An antibody Fv against a yippee-like protein: substitutions and their predicted effects

The target is Protein yippee-like from Pteridaceae, possibly one domain of it: MEGPRIYSCSKCRSSIAFHDDIISKAFHGKKGRAYLFADVSGVDIGPKVDRPLLTGLHTVADIKCSNCHELLGWKYLKAYEVSQKYKEGKYILEKATIMKENW

The starting antibody, with heavy chain (HC) and light chain (LC) each numbered sequentially along the sequence shown: VH: QVQLQESGAELMKPGASVKLSCKTSGYTFTGSLMEWLKQRPGHGLEWVGEIFPAAGYAKYNEKFKGRATFTADTSSNMAYMQLSSLTTEDSAIYYCARTEIGDHPSLDYWGQGTSVTVSS VL: DIVMTQSPSSLSVSAGEKVTLSCKSSQSLLDYFTDINGLAWYQQKPGQAPKLLIYGADFRESGVPDRFTGSGSGTDFTLTISSVQAEDLAVYYCQNARLGSRTFGAGTKLELK

Every structure described here is modelled, and every reported effect on binding comes from a computed interface score, not from an experiment.

The first design combined HC D103N with LC L29R. HC Asp103, in the third heavy-chain CDR, contacted target Phe27 and His28, hydrogen-bonded to the backbone and side chain of His28, and shared a backbone-to-backbone hydrogen bond with Ala26. LC Leu29, in the first light-chain CDR, only grazed target Leu54. Predicted binding was stronger, and both substitutions were carried forward. HC Asn103 kept Phe27 and the hydrogen bond to the His28 backbone but lost its other bonds, while LC Arg29 still only grazed Leu54. Nearby, HC Glu100 came to rest against Ala26, HC Ile101 against Tyr86, and the backbone of HC Gly102 bonded to Lys87. These new loop contacts may account for the gain, though the two substitutions cannot be separated.

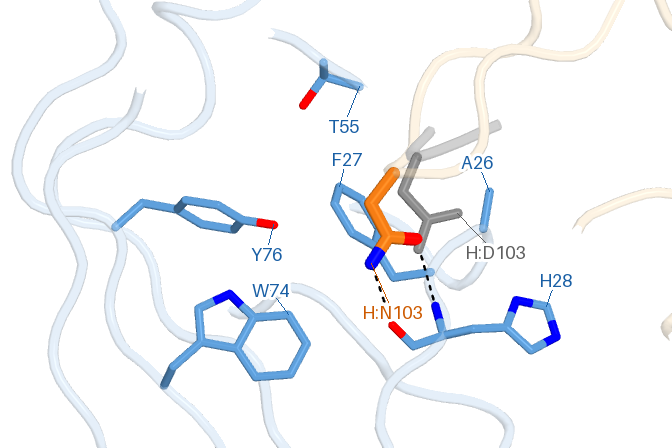
HC D103N near target residues Ala26, Phe27, His28, Thr55, Trp74 and Tyr76, with the old side chain in gray, the new one in orange and the target's residues in blue. Only one of the repeated predictions is pictured each time, with dashes for its possible hydrogen bonds; the text follows the consensus of the predictions, so the two can differ.

The next design paired LC F33Q with LC L99T. LC Phe33, in the first light-chain CDR, lay against target Arg51, Leu53, Val60 and Trp74. LC Leu99, in the third, shared a backbone-to-backbone hydrogen bond with Leu54 and touched Thr55 and Gln84. Predicted affinity was essentially unchanged, so the best design so far stayed as it was. LC Gln33 gave up Leu53 and Val60 but gained a hydrogen bond to Arg51; LC Thr99 kept its backbone bond and Thr55 but lost Gln84. The new polar contact may have offset the lost nonpolar ones.

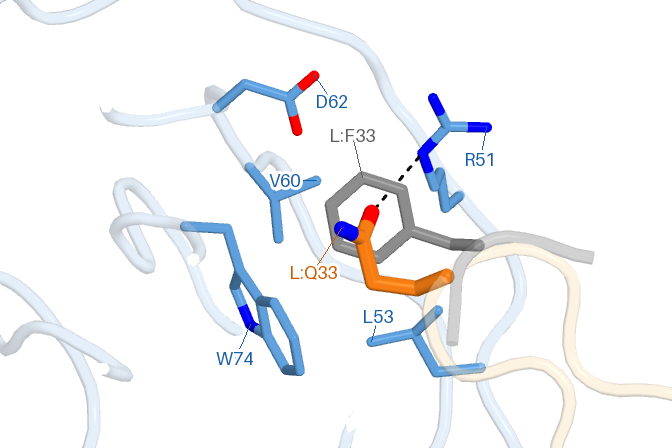
LC F33Q near target residues Arg51, Leu53, Val60, Asp62 and Trp74.

Three substitutions followed together: HC G102Q, HC H104L and LC I36L. The backbone of HC Gly102 bonded to target Lys87, HC His104 sat at the edge of Ala26 and His28, and LC Ile36, in the first light-chain CDR, lay against His28 and Leu54. The modelled interface neither improved nor deteriorated, and none of the three was kept. HC Gln102 added contact with Phe27 while keeping its backbone bond, HC Leu104 settled on His28, and LC Leu36 lost Leu54. Gains and losses probably balanced.

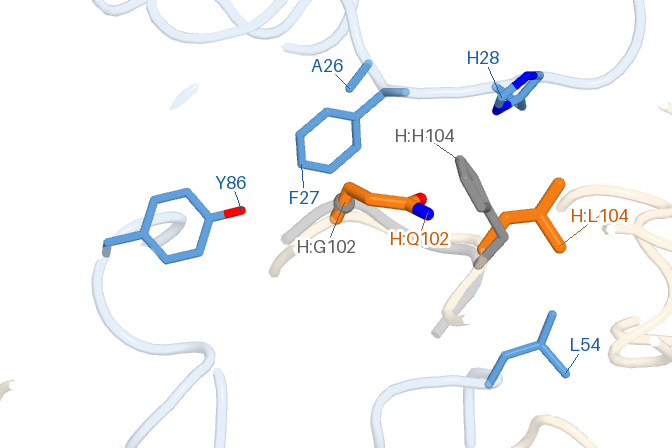
HC G102Q and HC H104L near target residues Ala26, Phe27, His28, Leu54 and Tyr86.

HC H104N and LC F59Q were then tried on the best design so far. HC His104 had only slight contact with target Ala26 and His28, whereas LC Phe59, in the second light-chain CDR, lay against His28. Predicted binding stayed about level, and the design was not adopted. HC Asn104 made no lasting contact with the target, and LC Gln59 kept only a light touch on His28. Both side chains therefore appear to have contributed little here.

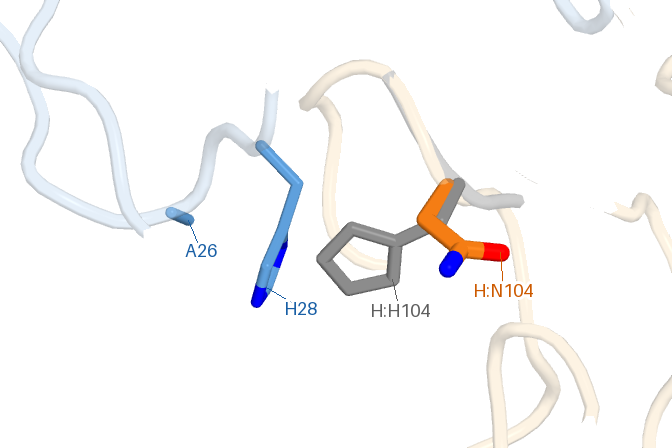
HC H104N near target residues Ala26 and His28.

A light-chain design brought together I36M, R98M and L99V. LC Ile36 touched target His28 and Leu54; LC Arg98, in the third light-chain CDR, lay against Leu54 and hydrogen-bonded to the backbone of Leu53; LC Leu99 contacted Thr55 and Gln84 beside its backbone bond with Leu54. No real change in affinity was predicted, and the best design so far was retained. LC Met36 kept His28, LC Met98 kept Leu54 without the hydrogen bond, and LC Val99 kept its backbone bond and Thr55, exchanging Gln84 for Glu81. The lasting nonpolar and backbone contacts may explain the tolerance.

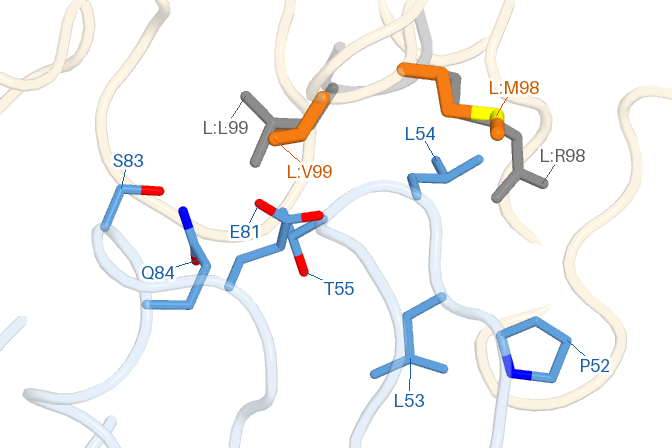
LC L99V and LC R98M near target residues Pro52, Leu53, Leu54, Thr55, Glu81, Ser83 and Gln84.

The following design carried HC F52L, HC N103Y and LC I36E. HC Phe52, in the second heavy-chain CDR, lay against target Val82 and Ser83. HC Asn103 contacted Phe27 and bonded to the His28 backbone, and LC Ile36 touched His28 and Leu54. This combination was predicted to bind far more weakly and was dropped. The model could not place it reliably, so no new contacts can be read. A charged glutamate in place of a nonpolar isoleucine is one plausible problem, but any of the three substitutions could be responsible.

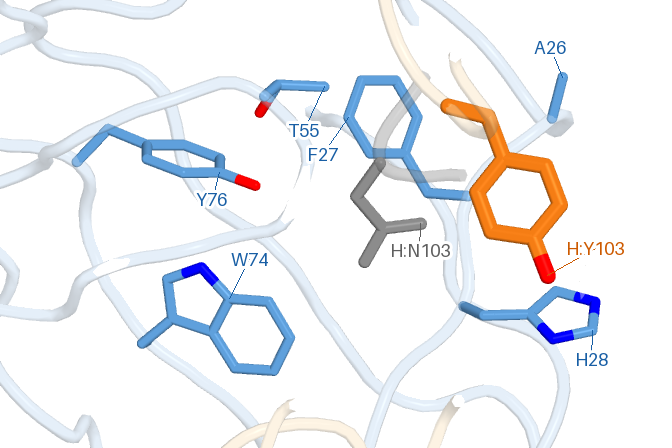
HC N103Y near target residues Ala26, Phe27, His28, Thr55, Trp74 and Tyr76.

HC I101G, LC F33L and LC L99E came next. HC Ile101 lay against target Tyr86, LC Phe33 covered Arg51, Leu53, Val60 and Trp74, and LC Leu99 touched Thr55 and Gln84 while holding its backbone bond to Leu54. Predicted affinity barely moved, and the substitutions were set aside. HC Gly101 lost Tyr86, but LC Leu33 kept all four of its predecessor's contacts. LC Glu99 gained hydrogen bonds to Ser83 and Gln84 yet sat near Glu81, so new bonds and like-charge repulsion may have cancelled out.

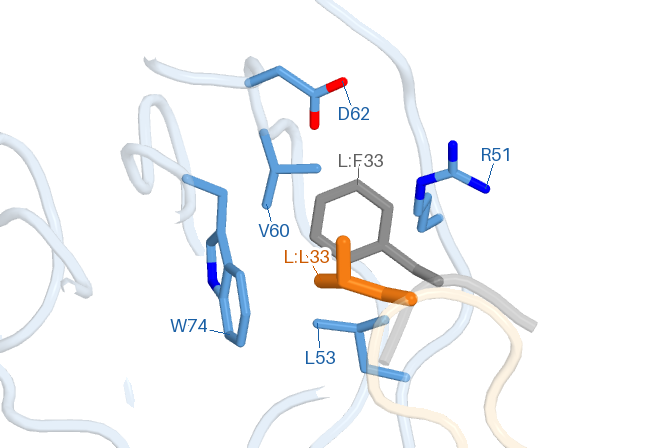
LC F33L near target residues Arg51, Leu53, Val60, Asp62 and Trp74.

HC F52W and LC R98Q were tested as a pair. HC Phe52 rested on target Val82 and Ser83; LC Arg98 contacted Leu54 and hydrogen-bonded to the Leu53 backbone. The modelled interface was about as good as before, and the best design so far stood. HC Trp52 touched the same two residues, and LC Gln98 added a hydrogen bond to the Leu54 backbone, although HC Gly102 lost its bond to Lys87. One large aromatic side chain evidently can stand in for another at HC 52 in the model.

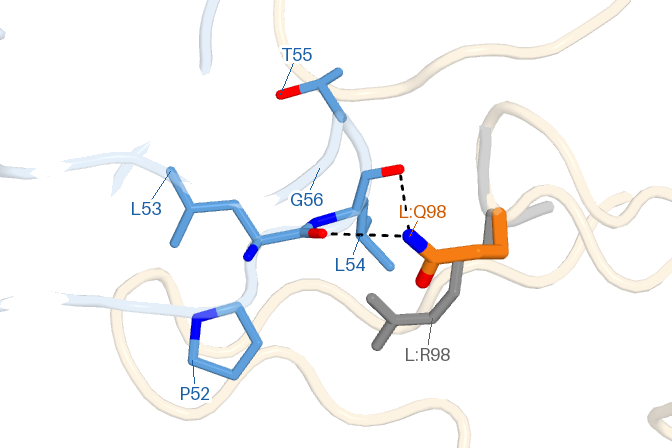
LC R98Q near target residues Pro52, Leu53, Leu54, Thr55 and Gly56.

Three positions in the first light-chain CDR changed next: D31G, I36V and G38K. LC Asp31 lay against target Leu53 and Leu54 and hydrogen-bonded to the Leu54 backbone; LC Ile36 touched His28 and Leu54; LC Gly38 was at the fringe of Leu54. Predicted binding was far weaker, and the design was rejected. No reliable placement emerged, leaving no new contacts to describe. Glycine has no side chain with which to replace the aspartate's hydrogen bond, a likely but unisolated cause.

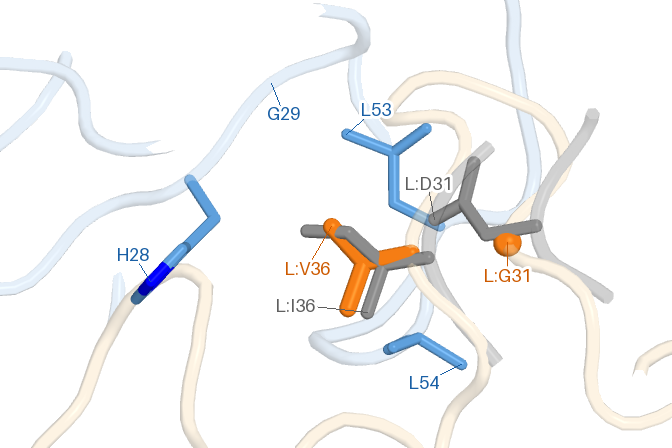
LC D31G and LC I36V, laid onto the earlier design's pose, near target residues His28, Gly29, Leu53 and Leu54.

HC L33Y and HC F52R altered neighbouring parts of the heavy-chain surface. HC Leu33, in the first CDR, contacted target Ser83, while HC Phe52 covered Val82 and Ser83. Affinity was predicted to fall sharply, and neither substitution was kept. HC Tyr33 hydrogen-bonded to Gln84 and the Ser83 backbone, and HC Arg52 also bonded to that backbone, but Val82 was lost. So were HC Pro105's contact with Thr55 and the backbone bond between LC Leu99 and Leu54. The added polar bonds seemingly did not repay these losses.

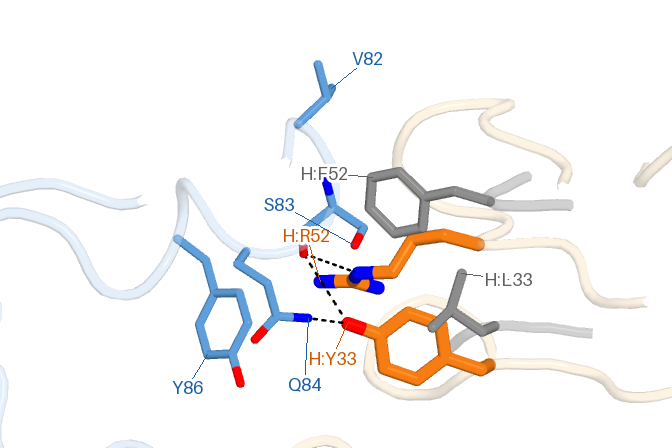
HC F52R and HC L33Y near target residues Val82, Ser83, Gln84 and Tyr86.

Another light-chain design joined D31F, F33V and I36F. In the best design so far, LC Asp31 contacted target Leu53 and Leu54 and bonded to the Leu54 backbone, LC Phe33 spanned Arg51, Leu53, Val60 and Trp74, and LC Ile36 touched His28 and Leu54. The modelled interface deteriorated severely, and the design was discarded. LC Phe31 held no steady contact, LC Val33 retained only Arg51, and LC Phe36 kept both of its partners. Loss of the polar bond at LC 31 and of nonpolar cover at LC 33 both fit the result.

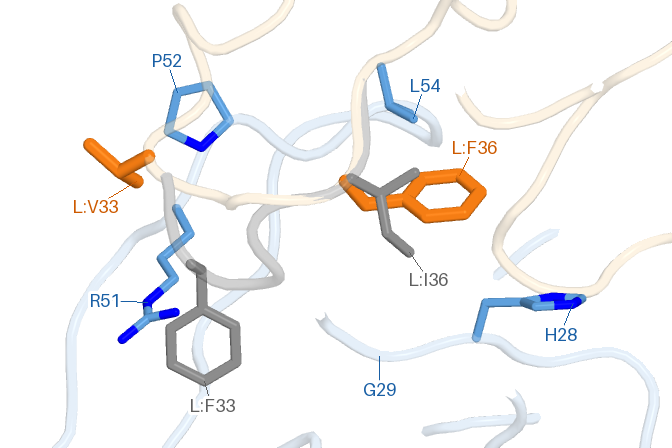
LC F33V and LC I36F, with the old binder laid onto the new pose, near target residues His28, Gly29, Arg51, Pro52 and Leu54.

HC K59R was then paired with LC F33V. HC Lys59, in the second heavy-chain CDR, formed a salt bridge with target Glu81, and LC Phe33 lay across Arg51, Leu53, Val60 and Trp74. The pair was predicted to bind more weakly and was not carried forward. HC Arg59 preserved the salt bridge, whereas LC Val33 lost Val60. The smaller valine probably covers less of this nonpolar patch, though a cost from the arginine cannot be excluded.

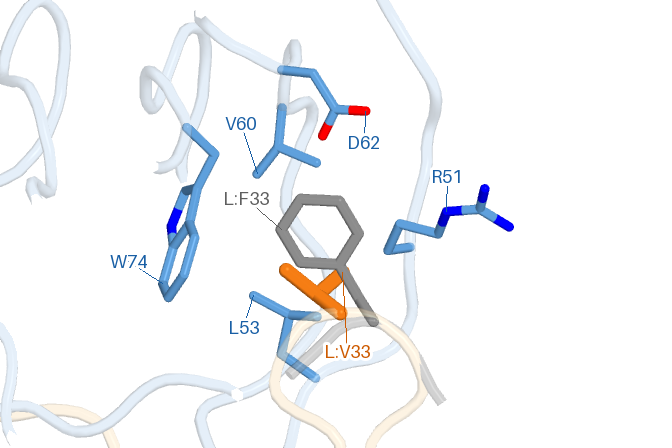
LC F33V near target residues Arg51, Leu53, Val60, Asp62 and Trp74.

The next combination was HC Y57L, LC R29P and LC Y55W. HC Tyr57, in the second heavy-chain CDR, lay against target Val82; LC Arg29 grazed Leu54; and LC Tyr55, a framework residue, rested on His28. Together they were predicted to impair binding, so the previous best remained. All three replacements touched the same target residues as before. The contacts therefore do not explain the loss.

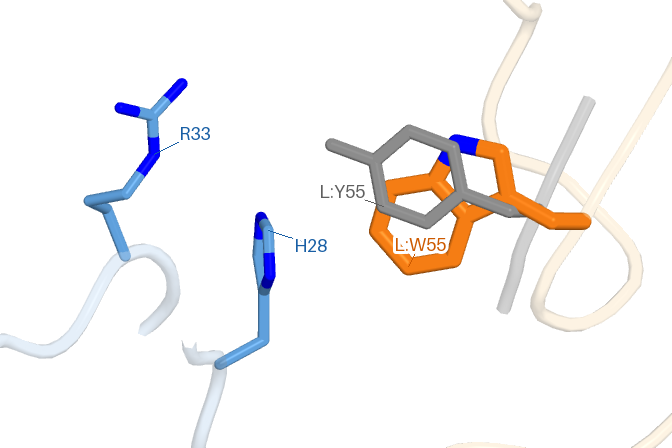
LC Y55W near target residues His28 and Arg33.

HC G102I, HC P105N and LC F59I formed the following design. The backbone of HC Gly102 bonded to target Lys87, HC Pro105 contacted Leu54 and Thr55, and LC Phe59 lay against His28. Predicted affinity dropped heavily, and the design was abandoned. The binder shifted on the target: HC Ile102 met Tyr86 and its backbone bonded to Ser24, HC Asn105 held nothing steadily, and LC Ile59 moved to Arg33. HC Asn103 lost both Phe27 and His28. LC Asp35 gained bonds to Thr55 and Tyr76, seemingly too little to compensate for the disrupted heavy-chain loop.

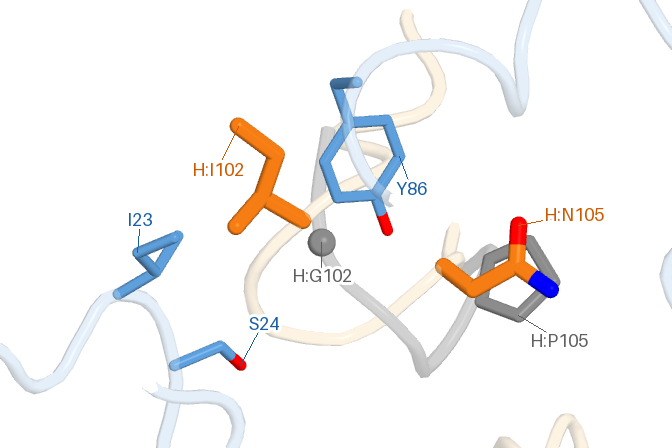
HC G102I and HC P105N, with the old binder laid onto the new pose, near target residues Ile23, Ser24 and Tyr86.

LC F33Y, LC T34S and LC L99N were introduced together. LC Phe33 lay on target Arg51, Leu53, Val60 and Trp74; LC Thr34 touched Trp74 and shared a backbone-to-backbone hydrogen bond with Lys30; LC Leu99 shared one with Leu54 and contacted Thr55 and Gln84. Binding was predicted to be weaker, and the best design so far was left unchanged. LC Tyr33 kept every contact and added a hydrogen bond to Asp62. LC Ser34, however, lost its backbone bond and Trp74, and LC Asn99 lost Gln84. The losses at LC 34 are a plausible cause, but not an isolated one.

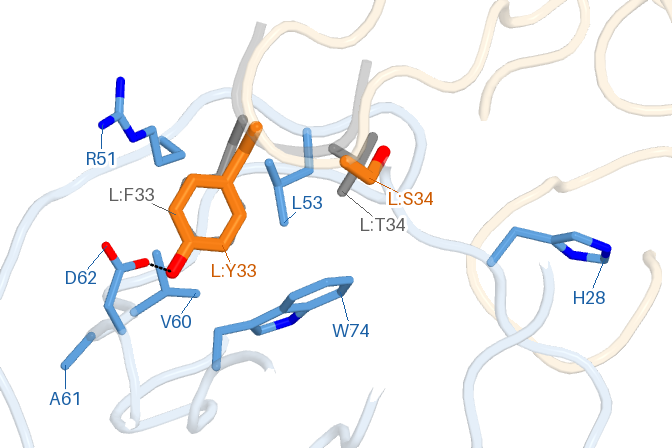
LC F33Y and LC T34S near target residues His28, Arg51, Leu53, Val60, Ala61, Asp62 and Trp74.

A heavy-chain design combined Y57V, I101P and G102T. HC Tyr57 contacted target Val82, HC Ile101 lay against Tyr86, and the backbone of HC Gly102 bonded to Lys87. Predicted binding improved, and all three substitutions entered the best design so far. HC Val57 kept Val82. HC Pro101 stayed on Tyr86 and added a backbone hydrogen bond to it, while HC Thr102 kept the Lys87 bond and gained Ala26 and Phe27. The extra loop contacts probably helped, although the share of each substitution is unknown.

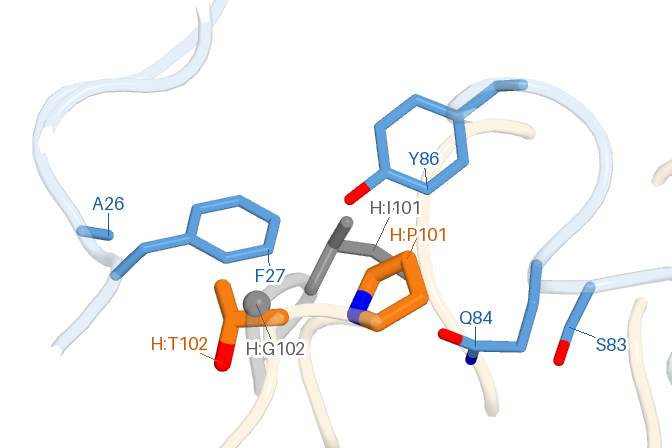
HC G102T and HC I101P near target residues Ala26, Phe27, Ser83, Gln84 and Tyr86.

On that design, HC H104T, LC D31E and LC F59I were tried. HC His104 now lay against target His28 and hydrogen-bonded to the Ala26 backbone. LC Asp31 contacted Leu53 and Leu54 and bonded to the Leu54 backbone, and LC Phe59 rested on His28. The trio was predicted to bind more tightly and became the new best. HC Thr104 and LC Ile59 kept His28, and LC Glu31 reproduced every contact of the aspartate. Yet the bond to Ala26 and several contacts elsewhere disappeared, so the contacts do not account for the improvement.

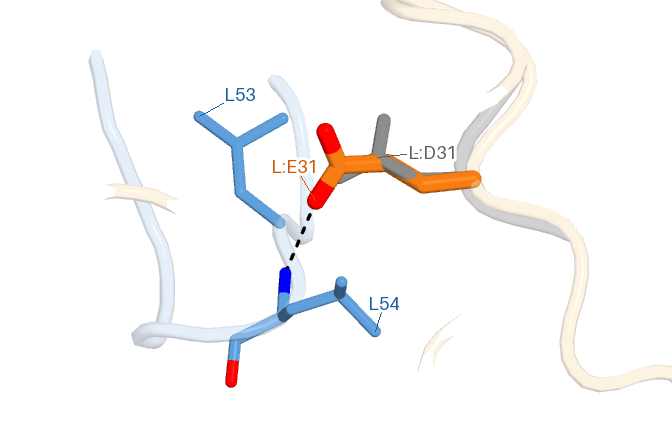
LC D31E near target residues Leu53 and Leu54.

This last design was the best overall, with predicted binding far stronger than that of the starting antibody. It carries HC Y57V, I101P, G102T, D103N and H104T, and LC L29R, D31E and F59I: VH: QVQLQESGAELMKPGASVKLSCKTSGYTFTGSLMEWLKQRPGHGLEWVGEIFPAAGVAKYNEKFKGRATFTADTSSNMAYMQLSSLTTEDSAIYYCARTEPTNTPSLDYWGQGTSVTVSS VL: DIVMTQSPSSLSVSAGEKVTLSCKSSQSRLEYFTDINGLAWYQQKPGQAPKLLIYGADIRESGVPDRFTGSGSGTDFTLTISSVQAEDLAVYYCQNARLGSRTFGAGTKLELK

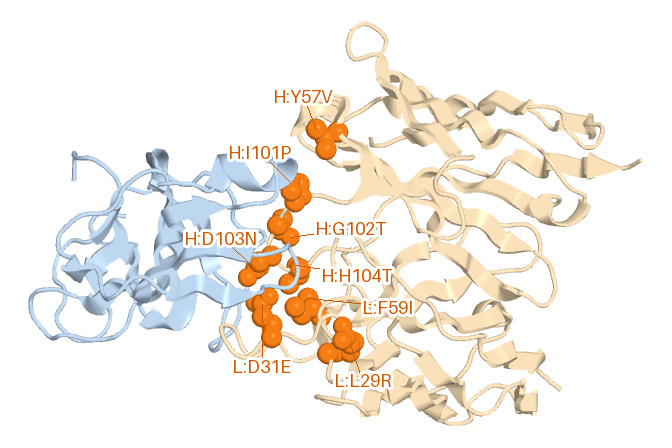
The whole final complex, with the target in pale blue, the binder in pale orange and the side chains that differ from the start as orange spheres.

What the predictions favor is a binder that grips several parts of this target at once. On the heavy chain, position 52 favors a large aromatic side chain over Val82 and Ser83: phenylalanine and tryptophan performed alike, while leucine and arginine appeared only in much weaker combinations. HC 57 suits a compact nonpolar residue such as valine, and HC 59 a positive charge facing Glu81. In the third heavy-chain CDR, the favored run is proline, threonine, asparagine and threonine at 101 to 104, meeting Tyr86, Ala26, Phe27 and His28. Proline at 105 is best left alone, since its one replacement came with a shifted pose.

On the light chain, position 31 favors an acidic residue that can bond to the Leu54 backbone; glycine and phenylalanine both accompanied severe losses. LC 33 favors a broad nonpolar side chain over Arg51, Leu53, Val60 and Trp74. Leucine and even glutamine were tolerated there, but valine featured in two weaker designs. LC 34 is safest as threonine. LC 36 accepts leucine or methionine against His28, and a charge there is a risk. LC 98 and 99 are more forgiving, the latter holding Leu54 through its backbone. LC 59 depends on its surroundings, since isoleucine appeared in both a much weaker design and the best one. Most of these substitutions were tested in company, so the lessons about single positions remain tentative. The broader pattern is to preserve the nonpolar cover and the backbone bonds, and not to expect added polar bonds to make up for losing them.